# Fitting a nanobody to a MarR-type helix

An arginine stands out from one helix of an HTH marR-type domain-containing protein from Desulfovibrio, its long, charged side chain flanked on neighbouring turns by a small alanine and a glycine. This patch is the target for a nanobody. Every structure and binding effect here comes from a computational prediction, and none is measured.

Target sequence: MHERRVSFGYRIGQLHRLAAQHIRRNLAPLGIEQGQVPFLAELFHEEGQTQEMLAARLHIDKGVTARTLARLEEAGLVLRRQNPANRRQKLVYLAESMRSRREEFFAPLHRLTEELAQGFSEEERAATLALLDRMIGNLCCQRIVDDEAVRGHAQCAVPPCRSVPDSGE

Starting nanobody: QVQLVESGGGLVQPGGSLRLSCAASRSLSEFSFIGWYRQAPGKERESVASHTIGLPITYADSVKGRFTISRDNAKNTVYLQMNSLKPEDTAVYYCTTILFGGGRWSWGQGTQVTVSS

Modelled complex:
């Protein structure tokens, strides 16, 4: 099929399914479902985020985010607390049982990265990560090349990546 | 958040040179992509020079051999050296970056370059 030779979408789909199988097999001993991995990884980076911030940063639907966090809380891996200053917000934290297992959680993910990059030079590995970042950036904002928000030019028409700041600092 | 501030634009005669600077609020080592774009009046914004980490620097055909992108890591600053300037190079020049793992473009405010007799 000629379309496969040039299709990023075909390759991304294949990689997603294969990585998901790898993740599922290697995180099952921790009681972690593959769909939960992005949320846990983000919380290891920064706890105390709102559900809305997590959904936007991860590019995951709000409904899926809410259901996934509920299952994580039910499994005792995260805690959700209402923000006393804003009762419409829930803040998400790692449970202590999960926080203490950081290395067990990340080791399979690091191994997946090493398997994917097997035989890559240092330059190829860096370029692959950078090109993936560019593709993600292109999908997050239709007008990335014409991003006028910085200069008073036309704004990106779509809220970029659900418009959650990368940090609150 | 990444802040980028361009400077060094101005009025220059054909054949002249300018060096644009882009000061970043983050270490340059945090970026997976650094580039310069420009937009002339009535035209679409176009890539001028770009560097995806791990790959060779690329230049637009219209500027090859005349423009050079470079960096000073100690100053967190990216440069665009522009030589042999032509009236067609008249535009607002923008610096842009992507953080590793972020997948988000950051843009400077732009700096005006005018090449005129």
């Amino acid at each position: 099929m000629h379309e496969r030779r040039v299709s990023f979408g075909y390759r991304i789909g294949q990689l997603h399914r294969l990585a998901a199988q790898h993740i599922r097999r290697n995180l099952a001993p921790l009681g972690i479902e593959q769909g939960q991995v992005p949320f846990l990884a983000e919380l290891f980076h920064e706890e105390g985020q709102t559900q809305e911030m997590l959904a936007a940063r991860l590019h995951i639907d709000k409904g899926v985010t809410a259901r996934t966090l509920a299952r994580l809380e039910e499994a005792g891996l995260v805690l959700r607390r209402q923000n006393p200053a804003n009762r419409r917000q829930k803040l998400v934290y790692l449970a202590e049982s999960m926080r203490s297992r950081r290395e067990e959680f990340f080791a399979p993910l690091h191994r997946l990265t090493e398997e994917l990059a097997q035989g890559f030079s240092e330059e190829e590995r860096a370029a692959t990560l950078a090109l993936l970042d560019r593709m993600i950036g292109n999908l997050c904002c239709q007008r990335i090349v014409d991003d006028e928000a910085v200069r008073g030019h036309a704004q990106c028409a779509v809220p970029p990546c659900r418009s959650v700041p990368d940090s609150g600092e | 958040q990444v802040q980028l501030v361009e400077s060094g634009g101005g009025l220059v005669q054909p054949g002249g040179s300018l060096r644009l600077s882009c000061a970043a609020s983050r270490s340059l080592s945090e970026f997976s992509f650094i580039g310069w774009y420009r937009q002339a009046p009535g035209k679409e914004r176009e890539s001028v020079a770009s560097h995806t980490i791990g790959l060779p620097i690329t230049y637009a055909d219209s500027v090859k051999g005349r423009f050079t992108i470079s960096r000073d890591n100690a100053k967190n600053t990216v440069y665009l050296q522009m030589n042999s300037l032509k009236p067609e190079d008249t535009a607002v020049y923008y610096c842009t970056t992507i953080l590793f793992g972020g997948g988000r473009w950051s843009w400077g405010q732009g700096t005006q370059v005018t090449v005129s007799s």

Numbering runs sequentially along each chain, with no antibody scheme. In the binder's CDR1 loop, S32 and F33 meet target A130, D133 and R134. In CDR2, T52, I53 and L55 lie along the helix from target A126 to R134. In CDR3, I98, G101, G103 and W105 reach target D133, R134 and G137.

Each round mutates the parent, the best design so far. Mutated residues always belong to the binder, and the residues they touch belong to the target.

## Round 1: G101->H and W105->I

Q: In CDR3, the G101 backbone hydrogen-bonds to D133, and W105 rests on G137. What do G101->H and W105->I do to affinity?

A: They are predicted to reduce it. No reliable binding pose emerges, so contacts cannot tell us which mutation is responsible.

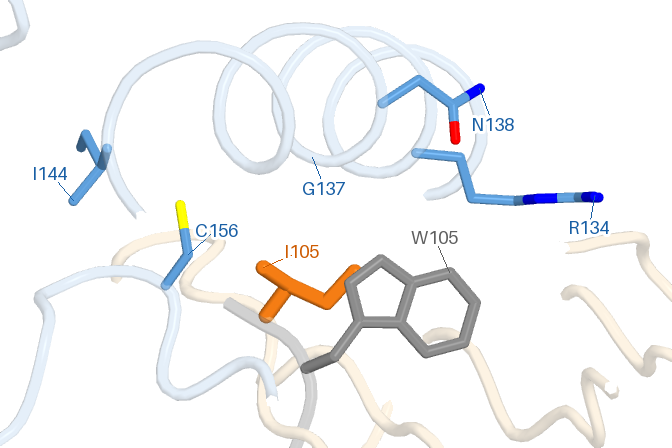
W105->I, with the old side chain gray, the new one orange, and target residues including R134, G137 and N138 blue. Dashes in these pictures mark polar contacts in a single prediction; the text follows the consensus of the predictions, so the two can differ.

## Round 2: T52->F

Q: T52 in CDR2 sits against A130 and L131 and hydrogen-bonds to R134. What is the predicted effect of T52->F on binding?

A: Negative. The pose becomes uncertain. Phenylalanine lacks threonine's hydroxyl and may be too bulky here.

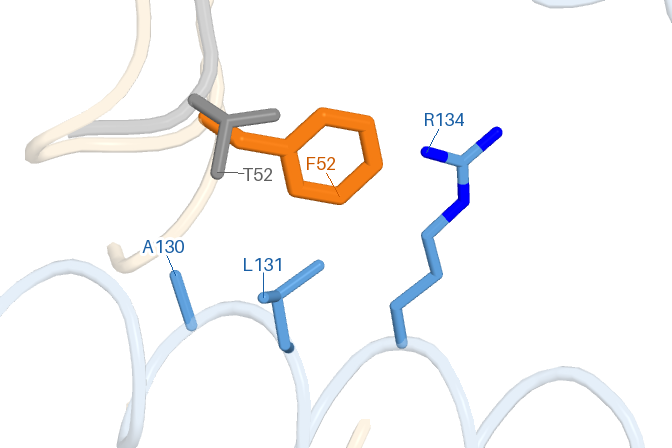
T52->F beside target A130, L131 and R134.

## Round 3: F100->L and G103->S

Q: In CDR3, F100 grazes A126, L129 and D133, while G103 and target G137 share a backbone hydrogen bond. How do F100->L and G103->S affect the bound state?

A: The modelled bound state is destabilised. With no dependable pose, the cause stays open.

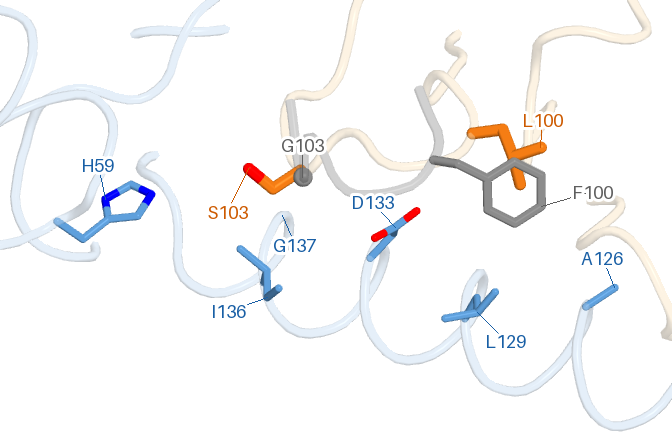
F100->L and G103->S with target A126, L129, D133 and G137.

## Round 4: I53->V and G103->L

Q: I53 in CDR2 leans on A126, and G103 bonds to the G137 backbone. What do I53->V and G103->L do to affinity?

A: They leave predicted affinity about the same, so the parent stays. In a shifted pose, V53 only brushes A126, A127 and A130, and L103 skims R57, I136, G137 and C140. New packing of binder T52 on R134 and binder I98 on D133 may compensate.

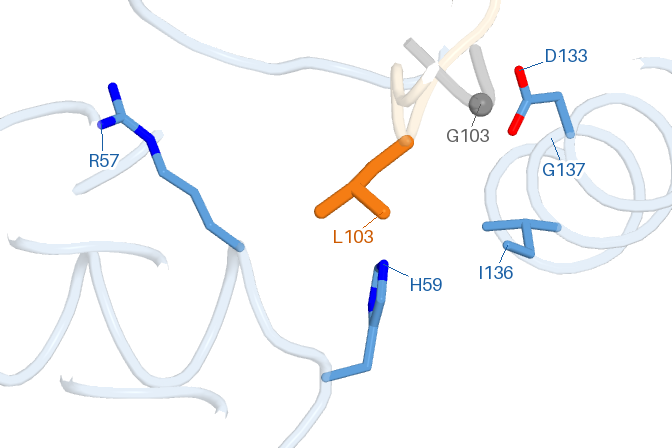
G103->L near target R57, I136 and G137.

## Round 5: T52->W

Q: T52 contacts A130, L131 and R134. What is the predicted effect of T52->W on binding?

A: Negative, with no convincing placement. As with phenylalanine, a large ring probably cannot stand in for a small polar group.

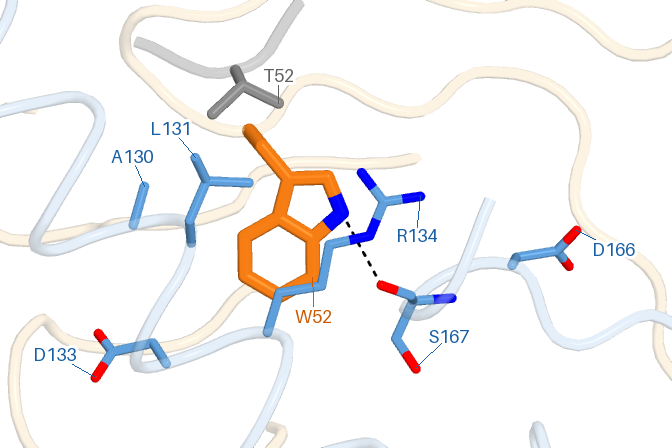
T52->W with target A130, L131 and R134.

## Round 6: L55->I and F100->L

Q: L55 in CDR2 nestles against A127 and L131, and F100 lightly touches the same helix. How do L55->I and F100->L affect the bound state?

A: It is predicted to be destabilised. Both positions stay hydrophobic, and the unsettled pose offers no explanation.

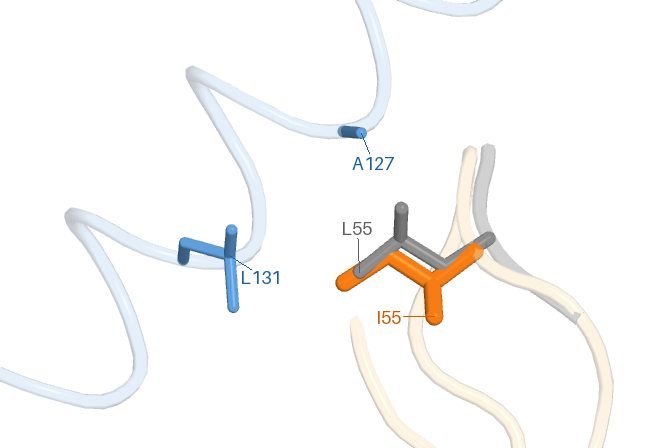
L55->I laid onto the parent's pose, beside target A127 and L131.

## Round 7: S32->V and R104->K

Q: S32 in CDR1 touches A130 and hydrogen-bonds to D133, while R104 in CDR3 grazes G137. What do S32->V and R104->K do to affinity?

A: Computed affinity falls, and the pose is unreliable. Branched valine might crowd the helix, but the lysine could also be responsible.

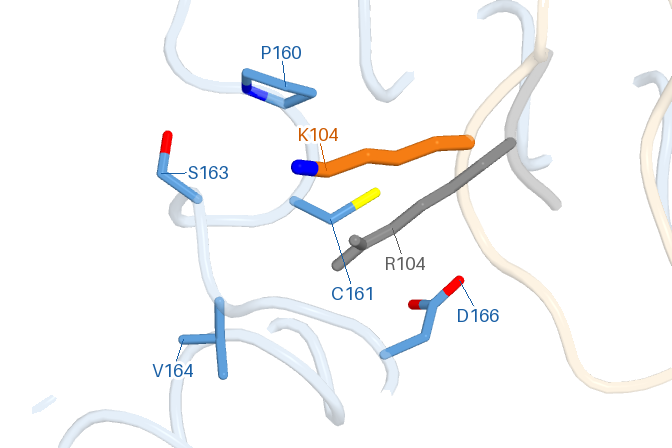
R104->K laid onto the parent's pose, near target P160, C161 and D166.

## Round 8: T52->W and I53->L

Q: T52 bonds to R134, and I53 rests on A126. What is the expected effect of T52->W with I53->L?

A: Negative, again without a trustworthy pose. Tryptophan alone is unfavourable in round 5, making it the likelier cause.

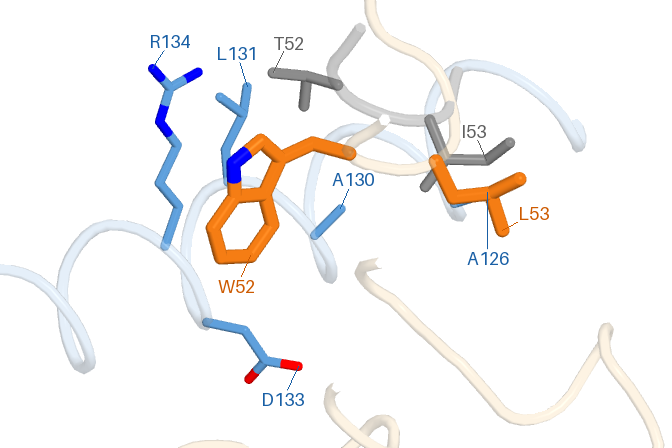
T52->W and I53->L with target A126, A130, L131 and R134.

## Round 9: G101->R and G103->S

Q: These glycines bond through their backbones to D133 and G137. How do G101->R and G103->S affect the bound state?

A: The modelled complex is destabilised and has no clear pose. Glycine permits unusual backbone angles, which this loop may use, although round 4 tolerates leucine at 103.

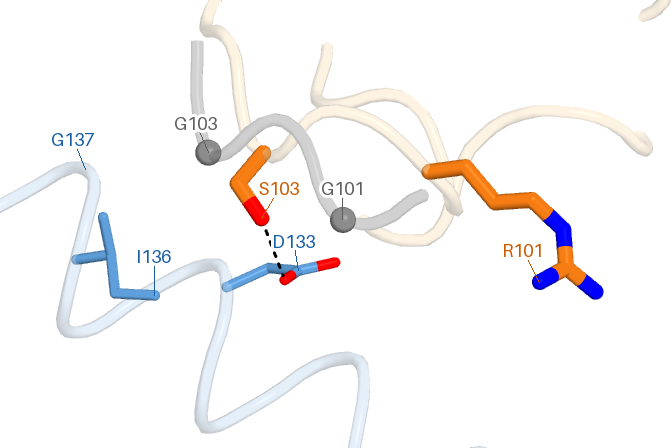
G101->R and G103->S near target D133, I136 and G137.

## Round 10: S32->G and W105->F

Q: S32 meets A130 and bonds to D133, while W105 covers G137. What do S32->G and W105->F do to affinity?

A: They raise predicted affinity greatly, and both enter the parent. G32 gives up the hydrogen bond and just brushes A130, while F105 lies against G137 and N138. The pose shifts, adding packing between binder I98 and D133. Smaller side chains may let the loops settle better, though neither mutation is tested alone.

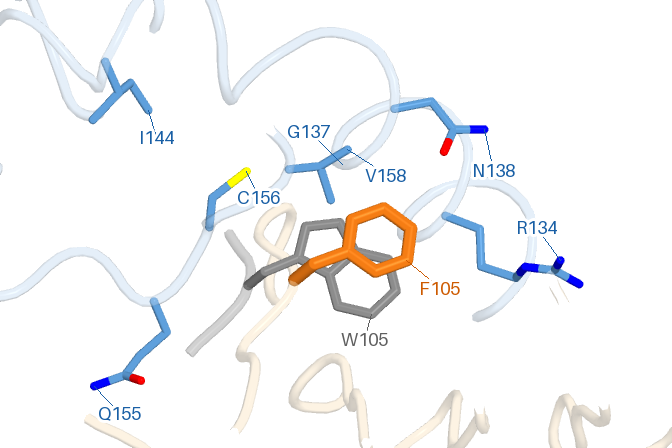
W105->F beside target R134, G137 and N138.

## Round 11: G102->Y

Q: G102 in CDR3 makes only glancing contact with D133. What is the predicted effect of G102->Y on binding?

A: Positive, and it is carried forward. The pose adjusts, and Y102 hydrogen-bonds to H45. Tyrosine's reach probably helps by adding an anchor outside the main helix.

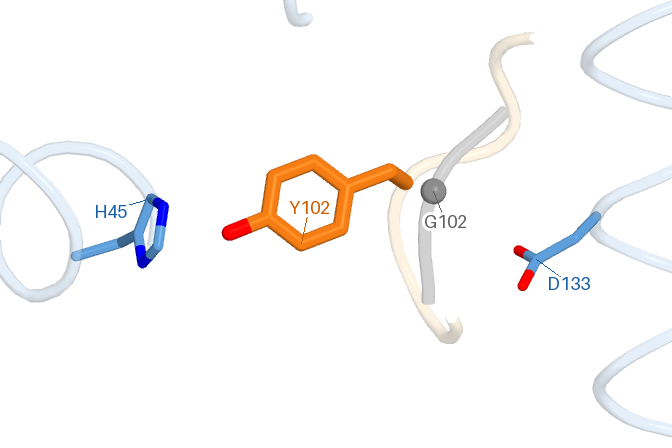
G102->Y with target H45 and D133.

## Round 12: I53->A and F105->Y

Q: I53 sits on A126, and F105 on G137. How do I53->A and F105->Y affect the bound state?

A: The modelled bound state is stabilised, and both join the parent. With another shift, A53 forms a backbone-to-backbone hydrogen bond with A127, while Y105 stays on G137 and hydrogen-bonds to N138. A closer approach by alanine and the added hydroxyl could each contribute.

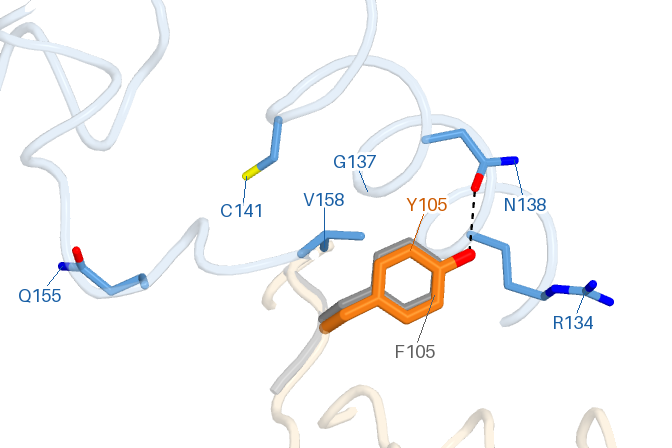
F105->Y near target R134, G137 and N138.

## Round 13: T52->I and I98->T

Q: T52 now touches L131 and bonds to R134, while I98 in CDR3 presses against D133 and R134. What do T52->I and I98->T do to affinity?

A: They reduce predicted affinity sharply. I52 keeps L131 but loses the hydrogen bond, and T98 hardly reaches R134. As the pose moves, binder L55 leaves L131, though binder Y105 gains packing and a hydrogen bond with R134. That apparently cannot replace the original hold on the arginine.

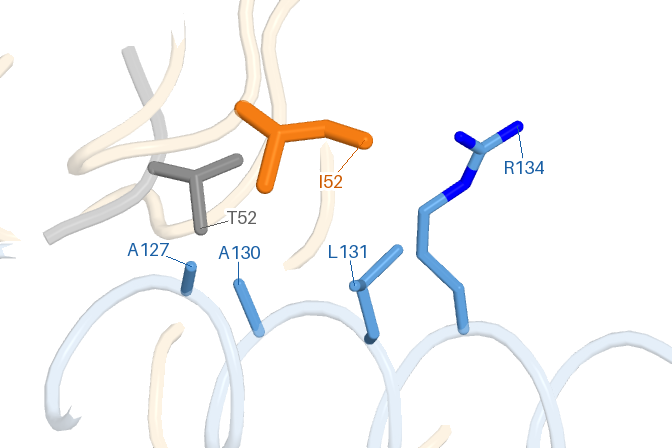
T52->I among target A127, A130, L131 and R134.

## Round 14: I98->R and G103->N

Q: I98 lies against D133 and R134, and G103 bonds to the G137 backbone. What is the computed effect of I98->R with G103->N?

A: Negative. R98 contacts R134 and bonds to the A130 backbone, while N103 trades the backbone bond for packing on I136 and G137. The shifted binder presses F100 onto A126, but its F33 loses R134 and its T52 loses L131 and R134. Placing a positive charge beside the target's arginine may be part of the cost.

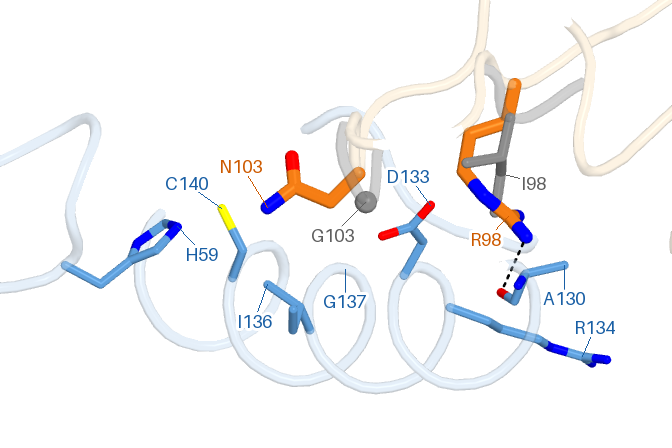
I98->R and G103->N with target A130, R134, I136 and G137.

## Round 15: L99->P and Y105->W

Q: L99 in CDR3 skims D133, and Y105 covers G137 and bonds to N138. How do L99->P and Y105->W affect the bound state?

A: It is predicted to be destabilised. Both positions keep their contacts, but the pose moves and binder Y102 loses its bond to H45. Proline may reshape the loop, or the larger ring may displace it.

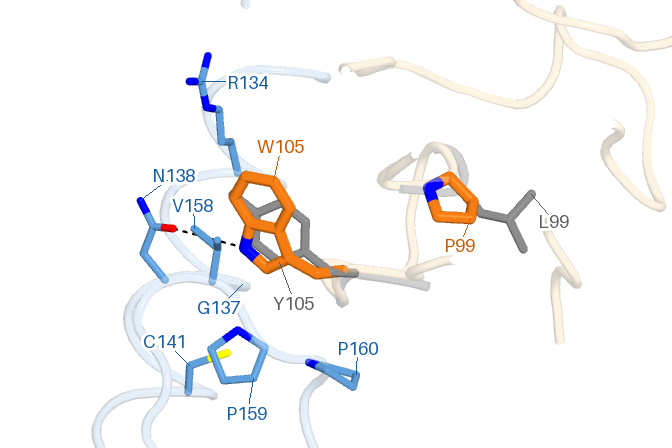
L99->P and Y105->W with target R134, G137 and N138.

## Round 16: Y105->N

Q: Y105 engages G137 and N138. What does Y105->N do to affinity?

A: It reduces predicted affinity. The pose shifts, and N105 makes no lasting target contact. Asparagine can hydrogen-bond, but probably lacks the necessary reach and broad face.

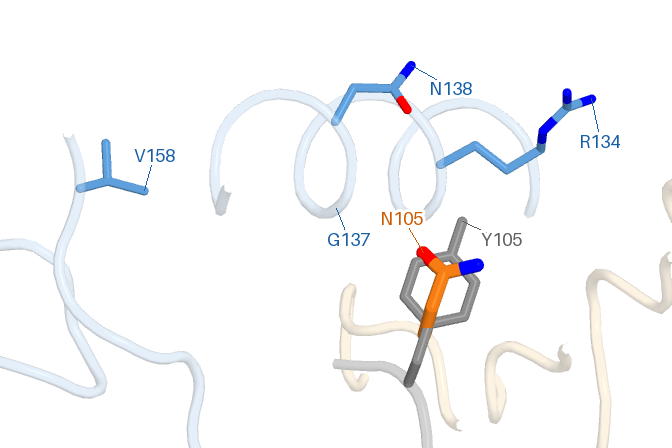
Y105->N near target R134, G137 and N138.

## The resulting design

The best design is the parent from round 12, carrying S32->G, I53->A, G102->Y and W105->Y. It is predicted to bind far better than the start, with a confidently modelled interface.

Final sequence: QVQLVESGGGLVQPGGSLRLSCAASRSLSEFGFIGWYRQAPGKERESVASHTAGLPITYADSVKGRFTISRDNAKNTVYLQMNSLKPEDTAVYYCTTILFGYGRYSWGQGTQVTVSS

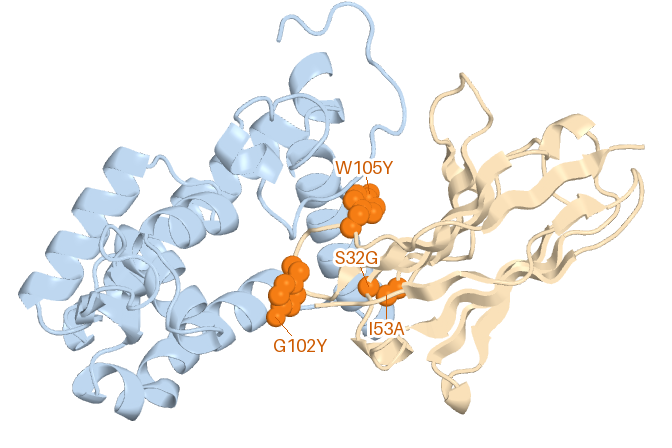
The final complex, with the target pale blue, the binder pale orange and side chains that differ from the start as orange spheres.

## What this target wants

The predictions favour a binder that surrounds target R134 with aromatic F33, hydrophobic I98 and small, hydrogen-bonding T52. Along the helix, binder L55 and F100 supply nonpolar packing, while A53, G101 and G103 bond through their backbones. Small residues at 32 and 53 appear suitable, although each arrives with another mutation.

Tyrosine is favoured at binder 102, reaching H45, and at 105, covering G137 and bonding to N138. The final model also has framework E44 in a salt bridge with target R162, and binder R104 against H59, Q155 and C156, though no round isolates either.

The predictions argue most directly against large rings at 52 and a short polar residue at 105. Paired mutations also suggest caution with losing the hydroxyl at 52, putting polar or positive residues at 98, and adding proline at 99.